# Fitting a minibinder to a MerR family regulator

How does a small protein hold on to a surface that mixes arginines, small greasy side chains and exposed backbone? Charges and hydrogen bonds must compete with water, while nonpolar groups must fit closely. Our site belonged to a MerR family transcriptional regulator from Chloroflexota.

Target sequence: MRSGSSLNNYRVSARTQEVRMTSRQQPDWDEPCFVISVVSRMVGVNAQTLRYYERIELVEPSRSGGNIRLYSQRDIERLRRIKTLVYDMGVNAAGVDVILRLTDQIQQLEGTVEVLRGELERVTEEG

Starting minibinder: NEEDDDNDEELERLVDELLDNLSQLSDEEKAEYLIRIVKIIAGADNVEVEMLSSDELRITFEVGGITFIVYASFSEIISYFQFLAYLERHLQ

Predicted starting complex, target first:
């Protein structure tokens, strides 16, 4: 408040930021934008269990300025995989951790094989 | 810690109430929910929400001594609280 002294006090403070949140047609895969209540509804897992999964490091959501958990679409997909292993297959948390790690390793190895096969085919055809 | 869990629980209640009653709430009631929600998510002070139209909002809040004026769409804000936008895109 700097009014009441002169006509020159109409200026906006340099400590004011104007932001337009334009529509995102789709959140980026890694953008943390979903609060725990929404994630709970999307995945079908109660919030207490979601907090437990974070405490045992099965998922690592980001934090907002007010220190509120924010999940990305990548986090939600991971939570769906966790739910399937726990509720549909009866795997305990330690087993889920191992399975997710092994599945990630398999995907990485398969990707590497595909790259190497493509390089081998290119070299063989050129040579 | 317990304080982080308490803030999550209060936010959970507010978001659930807003989403469960969305069709029955007036624009003024929706704004009151958003004021409380923004205070929690941003850790903000002096939150004000003004309906510029049936779907356009101006949210004013203060964090760290900086005043933010944010123009946003209510329907887009709600999309982040519901999975609808995600499902629509992945089902196409």
């Amino acid at each position: 408040m700097r009014s009441g002294s002169s006509l020159n006090n109409y200026r906006v403070s340099a400590r004011t930021q104007e932001v337009r949140m334009t529509s995102r047609q789709q959140p980026d895969w890694d953008e943390p934008c979903f609060v725990i209540s929404v994630v709970s509804r999307m995945v079908g897992v109660n919030a207490q269990t979601l907090r437990y999964y974070e405490r045992i490091e099965l998922v690592e959501p980001s934090r907002s300025g007010g220190n509120i958990r924010l999940y990305s679409q990548r986090d939600i997909e991971r939570l769906r995989r966790i739910k399937t292993l726990v509720y549909d297959m009866g795997v305990n948390a330690a087993g889920v951790d191992v399975i997710l790690r092994l599945t990630d390793q398999i995907q990485q190895l398969e990707g590497t094989v595909e790259v190497l096969r493509g390089e081998l085919e290119r070299v063989t055809e050129e040579g | 810690n317990e304080e982080d869990d308490d803030n999550d629980e209060e936010l959970e209640r507010l978001v659930d109430e807003l989403l469960d009653n969305l069709s029955q709430l007036s624009d003024e009631e929706k704004a009151e929910y958003l004021i409380r929600i923004v205070k929690i998510i941003a850790g903000a002070d002096n939150v004000e929400v003004e309906m510029l139209s049936s779907d356009e909002l101006r949210i004013t809040f203060e964090v760290g001594g900086i005043t933010f004026i944010v123009y946003a769409s209510f329907s887009e804000i709600i999309s982040y609280f519901q999975f609808l936008a995600y499902l629509e895109r992945h089902l196409q």

Every structure and change in binding here came from computation, not experiment.

At the start, the binder's first helix faced the target's Ser37, Arg41 and Arg51, and its third strand paired with the target's backbone from Arg15 to Met21. Each round mutated the best design so far, the parent.

## The helices and loops

Round one combined D16N, G43R and E76Y. Asp16 had formed a salt bridge with the target's Arg41, Gly43 had grazed its Gly65 and Gly66, and Glu76 had rested on its Ser23. Once these were in the sequence, predicted affinity was higher, giving us a new parent. Asn16 hydrogen-bonded to Arg41, while Arg43 and Tyr76 bonded to the target's backbone at Gly65 and Gln25, respectively. Those bonds may have helped, but the credit could not be divided.

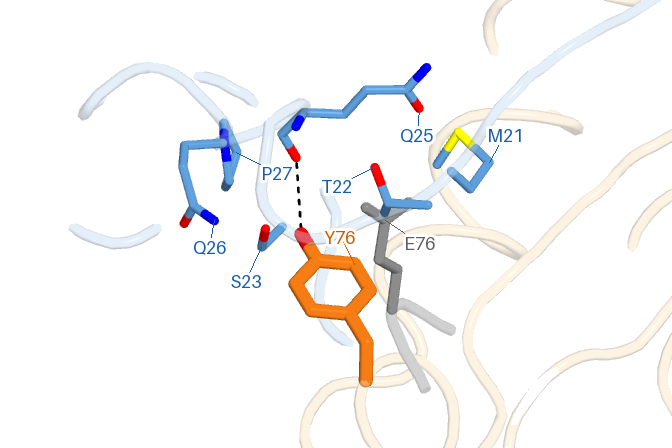
E76Y near the target's Ser23 and Gln25, with the old side chain gray, the new one orange and target residues blue. Each close-up shows one of several predicted models, with close polar atoms joined by dashes; the text follows the consensus of the predictions, so the two can differ.

Round two paired L19F with S79D. Leu19 had leaned on the target's Arg41, and Ser79 had brushed its Val38. Checked in silico, the pair looked like a large upgrade, and we kept both. Phe19 still lay against Arg41, and Asp79 formed a salt bridge with the target's Arg24. A flat ring suits arginine's flat charged end, though either mutation might have contributed.

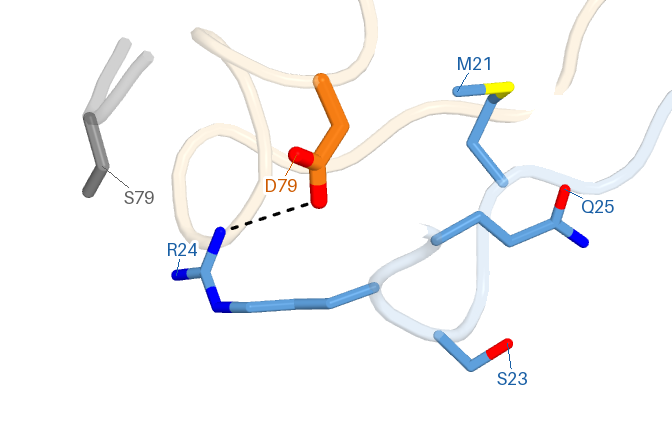
S79D near the target's Arg24, with the old binder laid onto the new pose.

Round three tried D8E. Asp8 had touched the target's Ile68 and engaged both the charge and backbone of its Arg69. Predicted binding was far worse than the parent's. Glu8 kept those contacts and reached the target's Ile36 and Arg51, but the pose shifted. The longer side chain probably disturbed the fit, despite an added salt bridge.

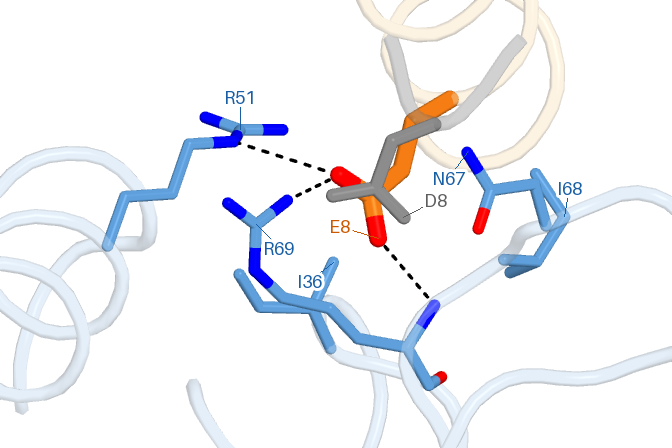
D8E among the target's Ile36, Arg51 and Arg69.

Round four, F19H, changed the ring against the target's Arg41. With this mutation, computed affinity fell sharply. His19 still touched Arg41, but the binder's Ile40, Ile41 and Ile78 lost nonpolar contacts. A smaller, more polar ring was probably a poorer cover for this spot.

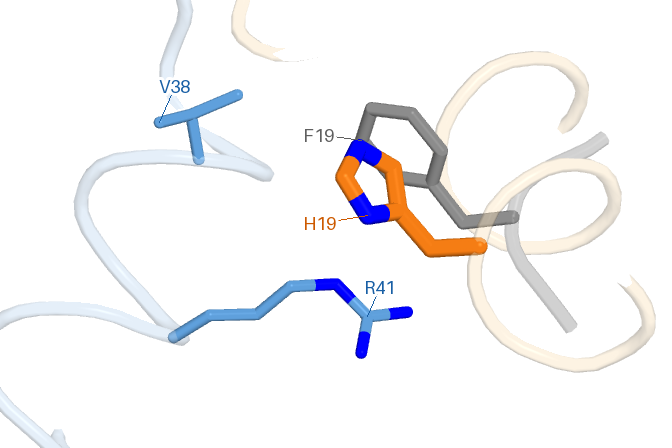
F19H beside the target's Val38 and Arg41.

Round five was R43W, at a loop arginine resting on the target's Gly65. In silico, it looked like a major downgrade. Trp43 lay on the target's Gly66 instead, and the binder's Asn7 lost its bond to that glycine. A rigid, bulky ring may have fitted this turn less well than flexible arginine.

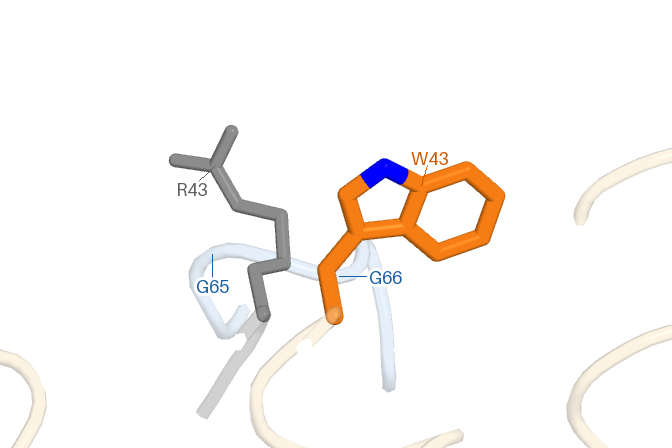
R43W near the target's Gly65 and Gly66.

## The strand and the helical face

Round six joined Y71I and F81M. Tyr71, in the strand, had lain across the target's Glu18 and Arg20, hydrogen-bonding to Glu18; Phe81 had only skimmed its Cys33 and Val38. Modelled binding fell far below the parent's. Ile71 kept the backbone pairing but lost Glu18, while Met81 remained marginal. Losing the tyrosine plausibly hurt, though neither mutation was tested alone.

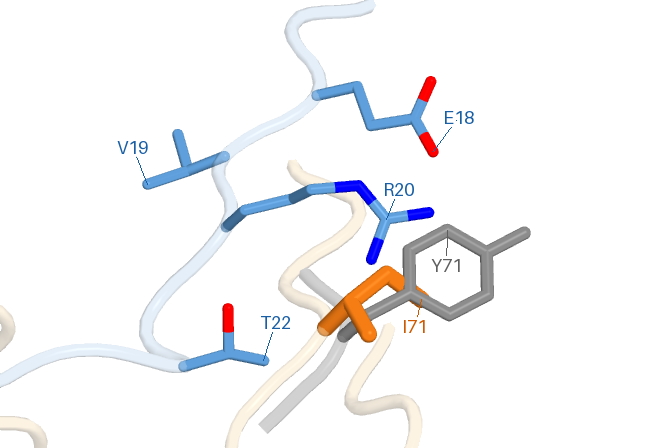
Y71I beside the target's Glu18 and Arg20.

Round seven, F19Y, added a hydroxyl to the ring on the target's Arg41. Once it was in place, predicted affinity was much lower. Tyr19 kept that contact, but the binder's Asn7 and Asp8 lost bonds to the target's backbone. Perhaps a polar tip was hard to accommodate; the contacts did not settle it.

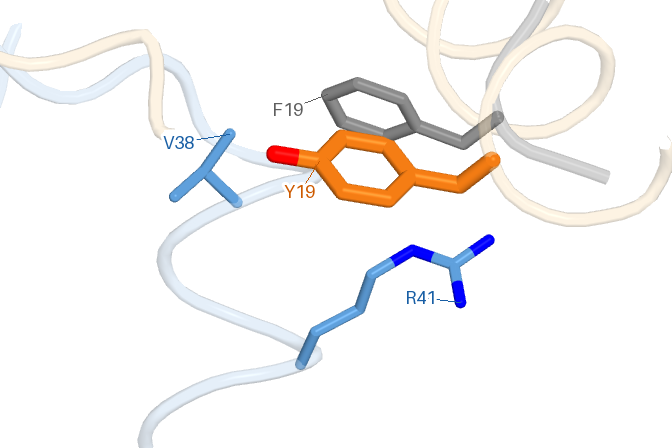
F19Y beside the target's Val38 and Arg41.

Round eight combined N16D, I69T and D79S. On the target, Asn16 had bonded to Arg41, Ile69 had packed against Thr16, and Asp79 had paired with Arg24. The computed result looked like a steep downgrade. Asp16 restored a salt bridge to Arg41, but Ser79 lost Arg24, and Thr69 kept only its backbone pairing. Thinner packing along the strand was one possible cause.

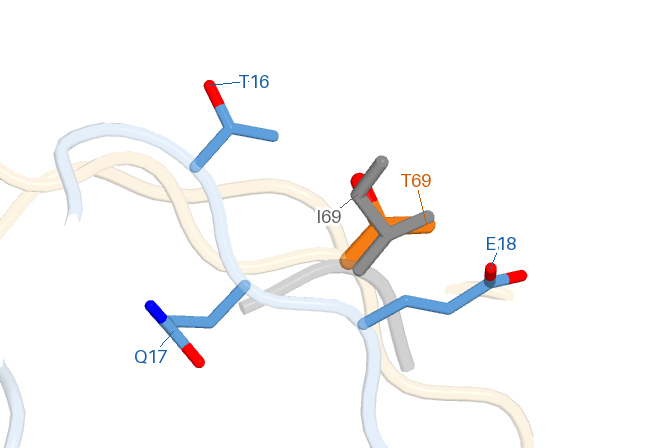
I69T near the target's Thr16 and Gln17.

Round nine, F19A, removed the ring from the target's Arg41. Binding was predicted to be far weaker than the parent's, and no reliable pose emerged. A methyl group presumably could not replace the ring's packing surface.

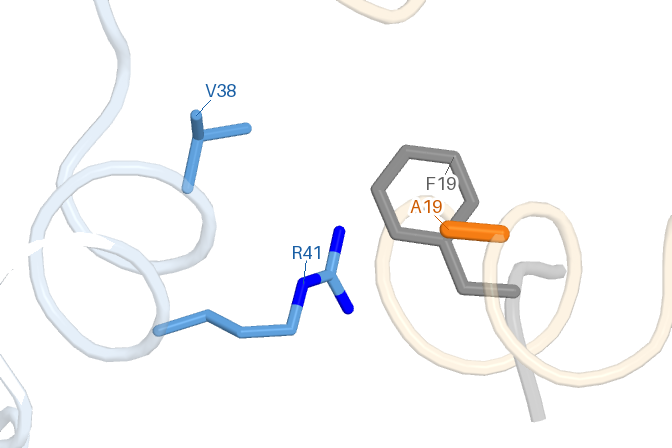
F19A with the target's Val38 and Arg41.

## The nonpolar patch

Round ten tried I41L in the second helix, where Ile41 had touched the target's Val35. With leucine there, predicted affinity rose, and this became the parent. Leu41 kept the Val35 contact, while the binder's Asp8 gained a salt bridge to the target's Arg51 and Glu12 bonded with its Ser37. Moving the side chain's branch outward may have let the helices settle better.

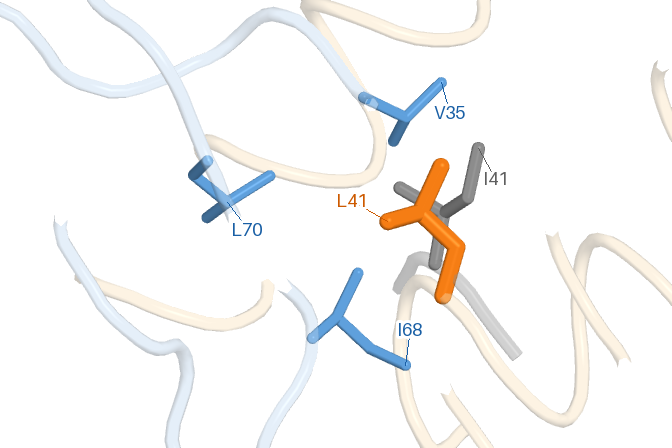
I41L among the target's Val35, Ile68 and Leu70.

Round eleven brought E12N, V15D and R89N. On the target, Glu12 had engaged Ile36, Ser37 and Arg51, Val15 had packed against Ser37, and Arg89 had bridged to Glu31 while touching Pro32 and Leu70. In silico, the trio looked like a large step down. Asp15 bonded to Ser37 and the target's Arg41, but both asparagines lost salt bridges. Those losses, or burying a charge at position 15, could have been responsible.

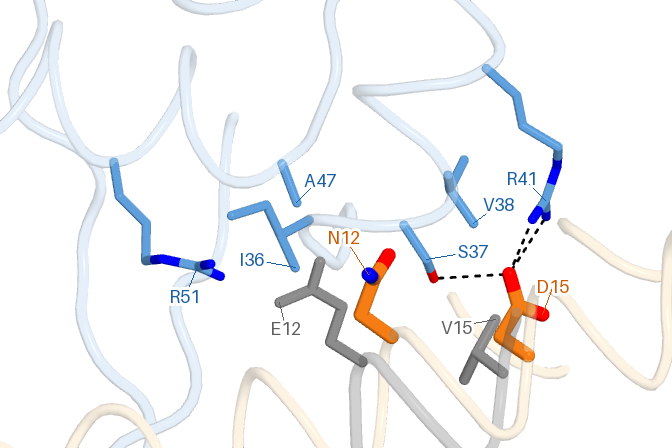
E12N and V15D near the target's Ser37, Arg41 and Arg51.

Round twelve paired L11R with I78V. Leu11 had nestled against the target's Val35 and Ile68, and Ile78 against its Val38. Predicted binding was much poorer than the parent's, and the complex could not be modelled with confidence. A charge in that greasy patch was the likelier culprit, though the shorter valine may have contributed.

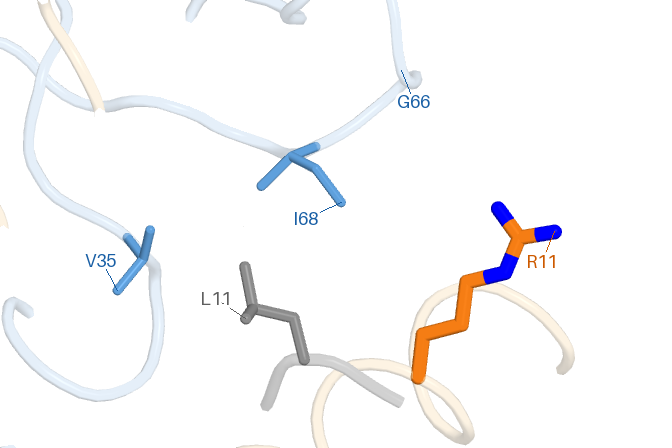
L11R near the target's Val35 and Ile68, with the variant laid onto the earlier design's pose.

## Along the paired strand

Round thirteen combined T67H and F83L. Thr67 had paired with the target's backbone at Arg15 and Gln17, and Phe83 had covered its Val19. Once both were in, computed affinity dropped steeply. His67 kept the pairing and touched the target's Thr16, while Leu83 moved to its Met21. Losing the cover on Val19, or threonine's preference for strands, might have explained it.

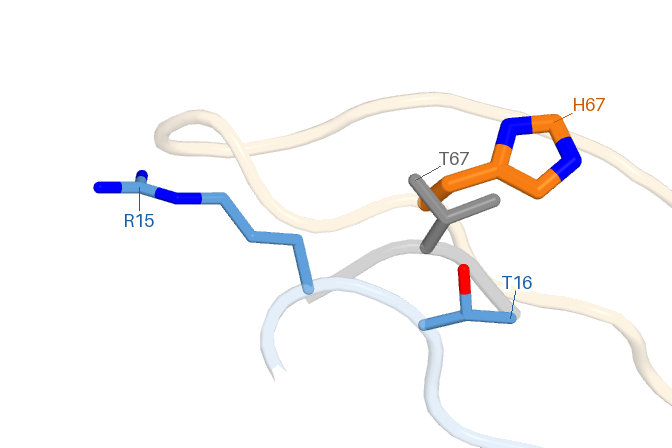
T67H beside the target's Arg15 and Thr16.

Round fourteen was G65S, at a binder loop glycine that had just grazed the target's Arg15. In silico, it looked like a wash, so the parent stayed. Ser65 only brushed the target's Ser13 and Arg15, suggesting a peripheral position with room to spare.

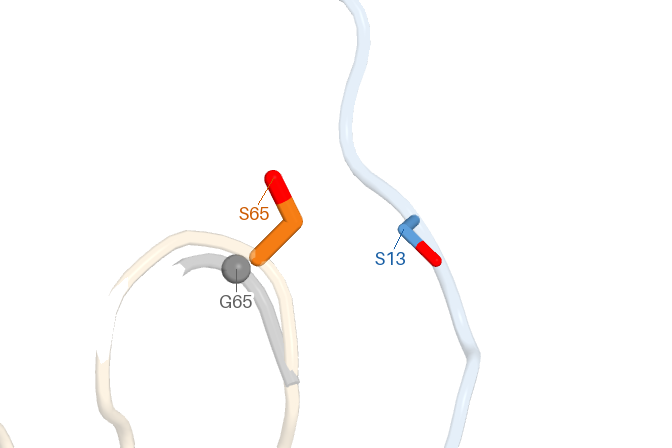
G65S near the target's Ser13.

Round fifteen combined L41Y, I66V and I69H, whose original side chains had touched the target's Val35, Gln17 and Thr16, respectively. Modelled binding was far worse than the parent's. Tyr41 also reached the target's Leu70, Val66 moved to its Arg15, and His69 lost Thr16. Crowding at 41 was possible, as was the lost packing at 69, which echoed round eight.

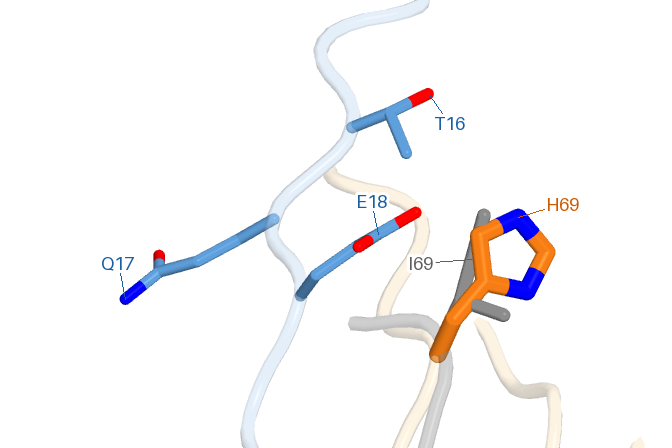
I69H near the target's Thr16 and Gln17.

## Around the target's arginines

Round sixteen made two reversions, Y76E and D79S. Tyr76 had lain along the target's Thr22 to Arg24, and Asp79 had bonded to its Arg24 and Gln25. With both in place, predicted affinity was essentially unchanged, and we retained the parent. Both replacements made only glancing contacts, while other binder residues settled against the target's Met21. The loop contacts thus seemed dispensable, hinting that Phe19 had driven round two's gain.

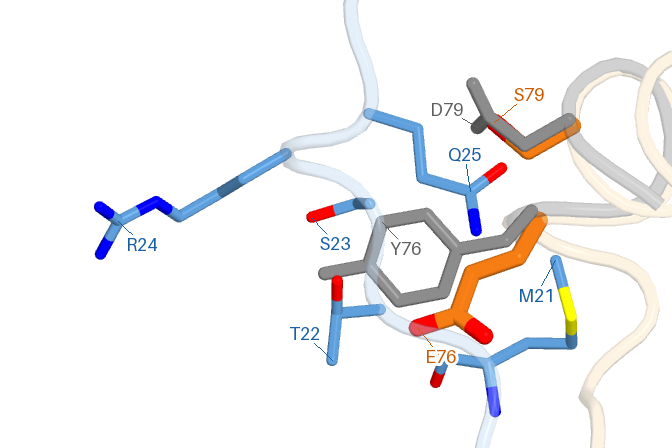
D79S and Y76E near the target's Met21 and Arg24.

Round seventeen tried F19W, where Phe19 now touched the target's Val38 and Arg41. The computed outcome looked like a draw, and the parent stood. Trp19 kept both contacts, consistent with a preference for a broad, largely nonpolar ring.

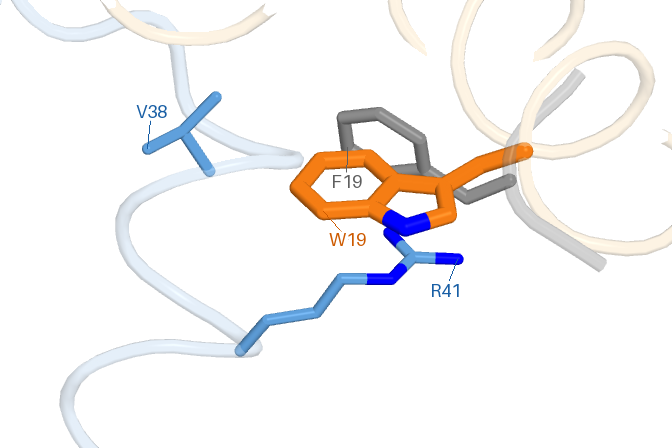
F19W beside the target's Val38 and Arg41.

## What this target wants

The best design came from round ten and carried D16N, L19F, I41L, G43R, E76Y and S79D. It had a confidently modelled interface and far better predicted binding than the start.

Final sequence: NEEDDDNDEELERLVNELFDNLSQLSDEEKAEYLIRIVKILARADNVEVEMLSSDELRITFEVGGITFIVYASFSYIIDYFQFLAYLERHLQ

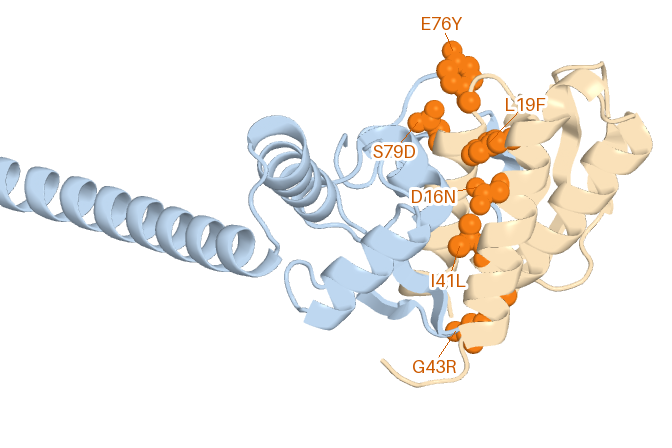
The whole final complex, with the target pale blue, the binder pale orange and side chains that differ from the start as orange spheres.

The predictions favored phenylalanine or tryptophan at binder position 19, against the target's Val38 and Arg41, and disfavored histidine, tyrosine and alanine there. They preferred leucine to isoleucine at 41, against the target's Val35; aspartate to glutamate at 8, beside its Arg69; and arginine to tryptophan at 43, by its Gly65.

Combined mutations gave less certain support for keeping the binder's Leu11, Val15 and Phe83 nonpolar, Glu12 and Arg89 charged, and Ile69 and Tyr71 packed along the paired strand. Positions 65, 76 and 79 appeared more forgiving. Overall, the predictions favored preserving the strand pairing and close nonpolar fit, and avoiding charges in the greasy patch or new salt bridges bought at the cost of that fit.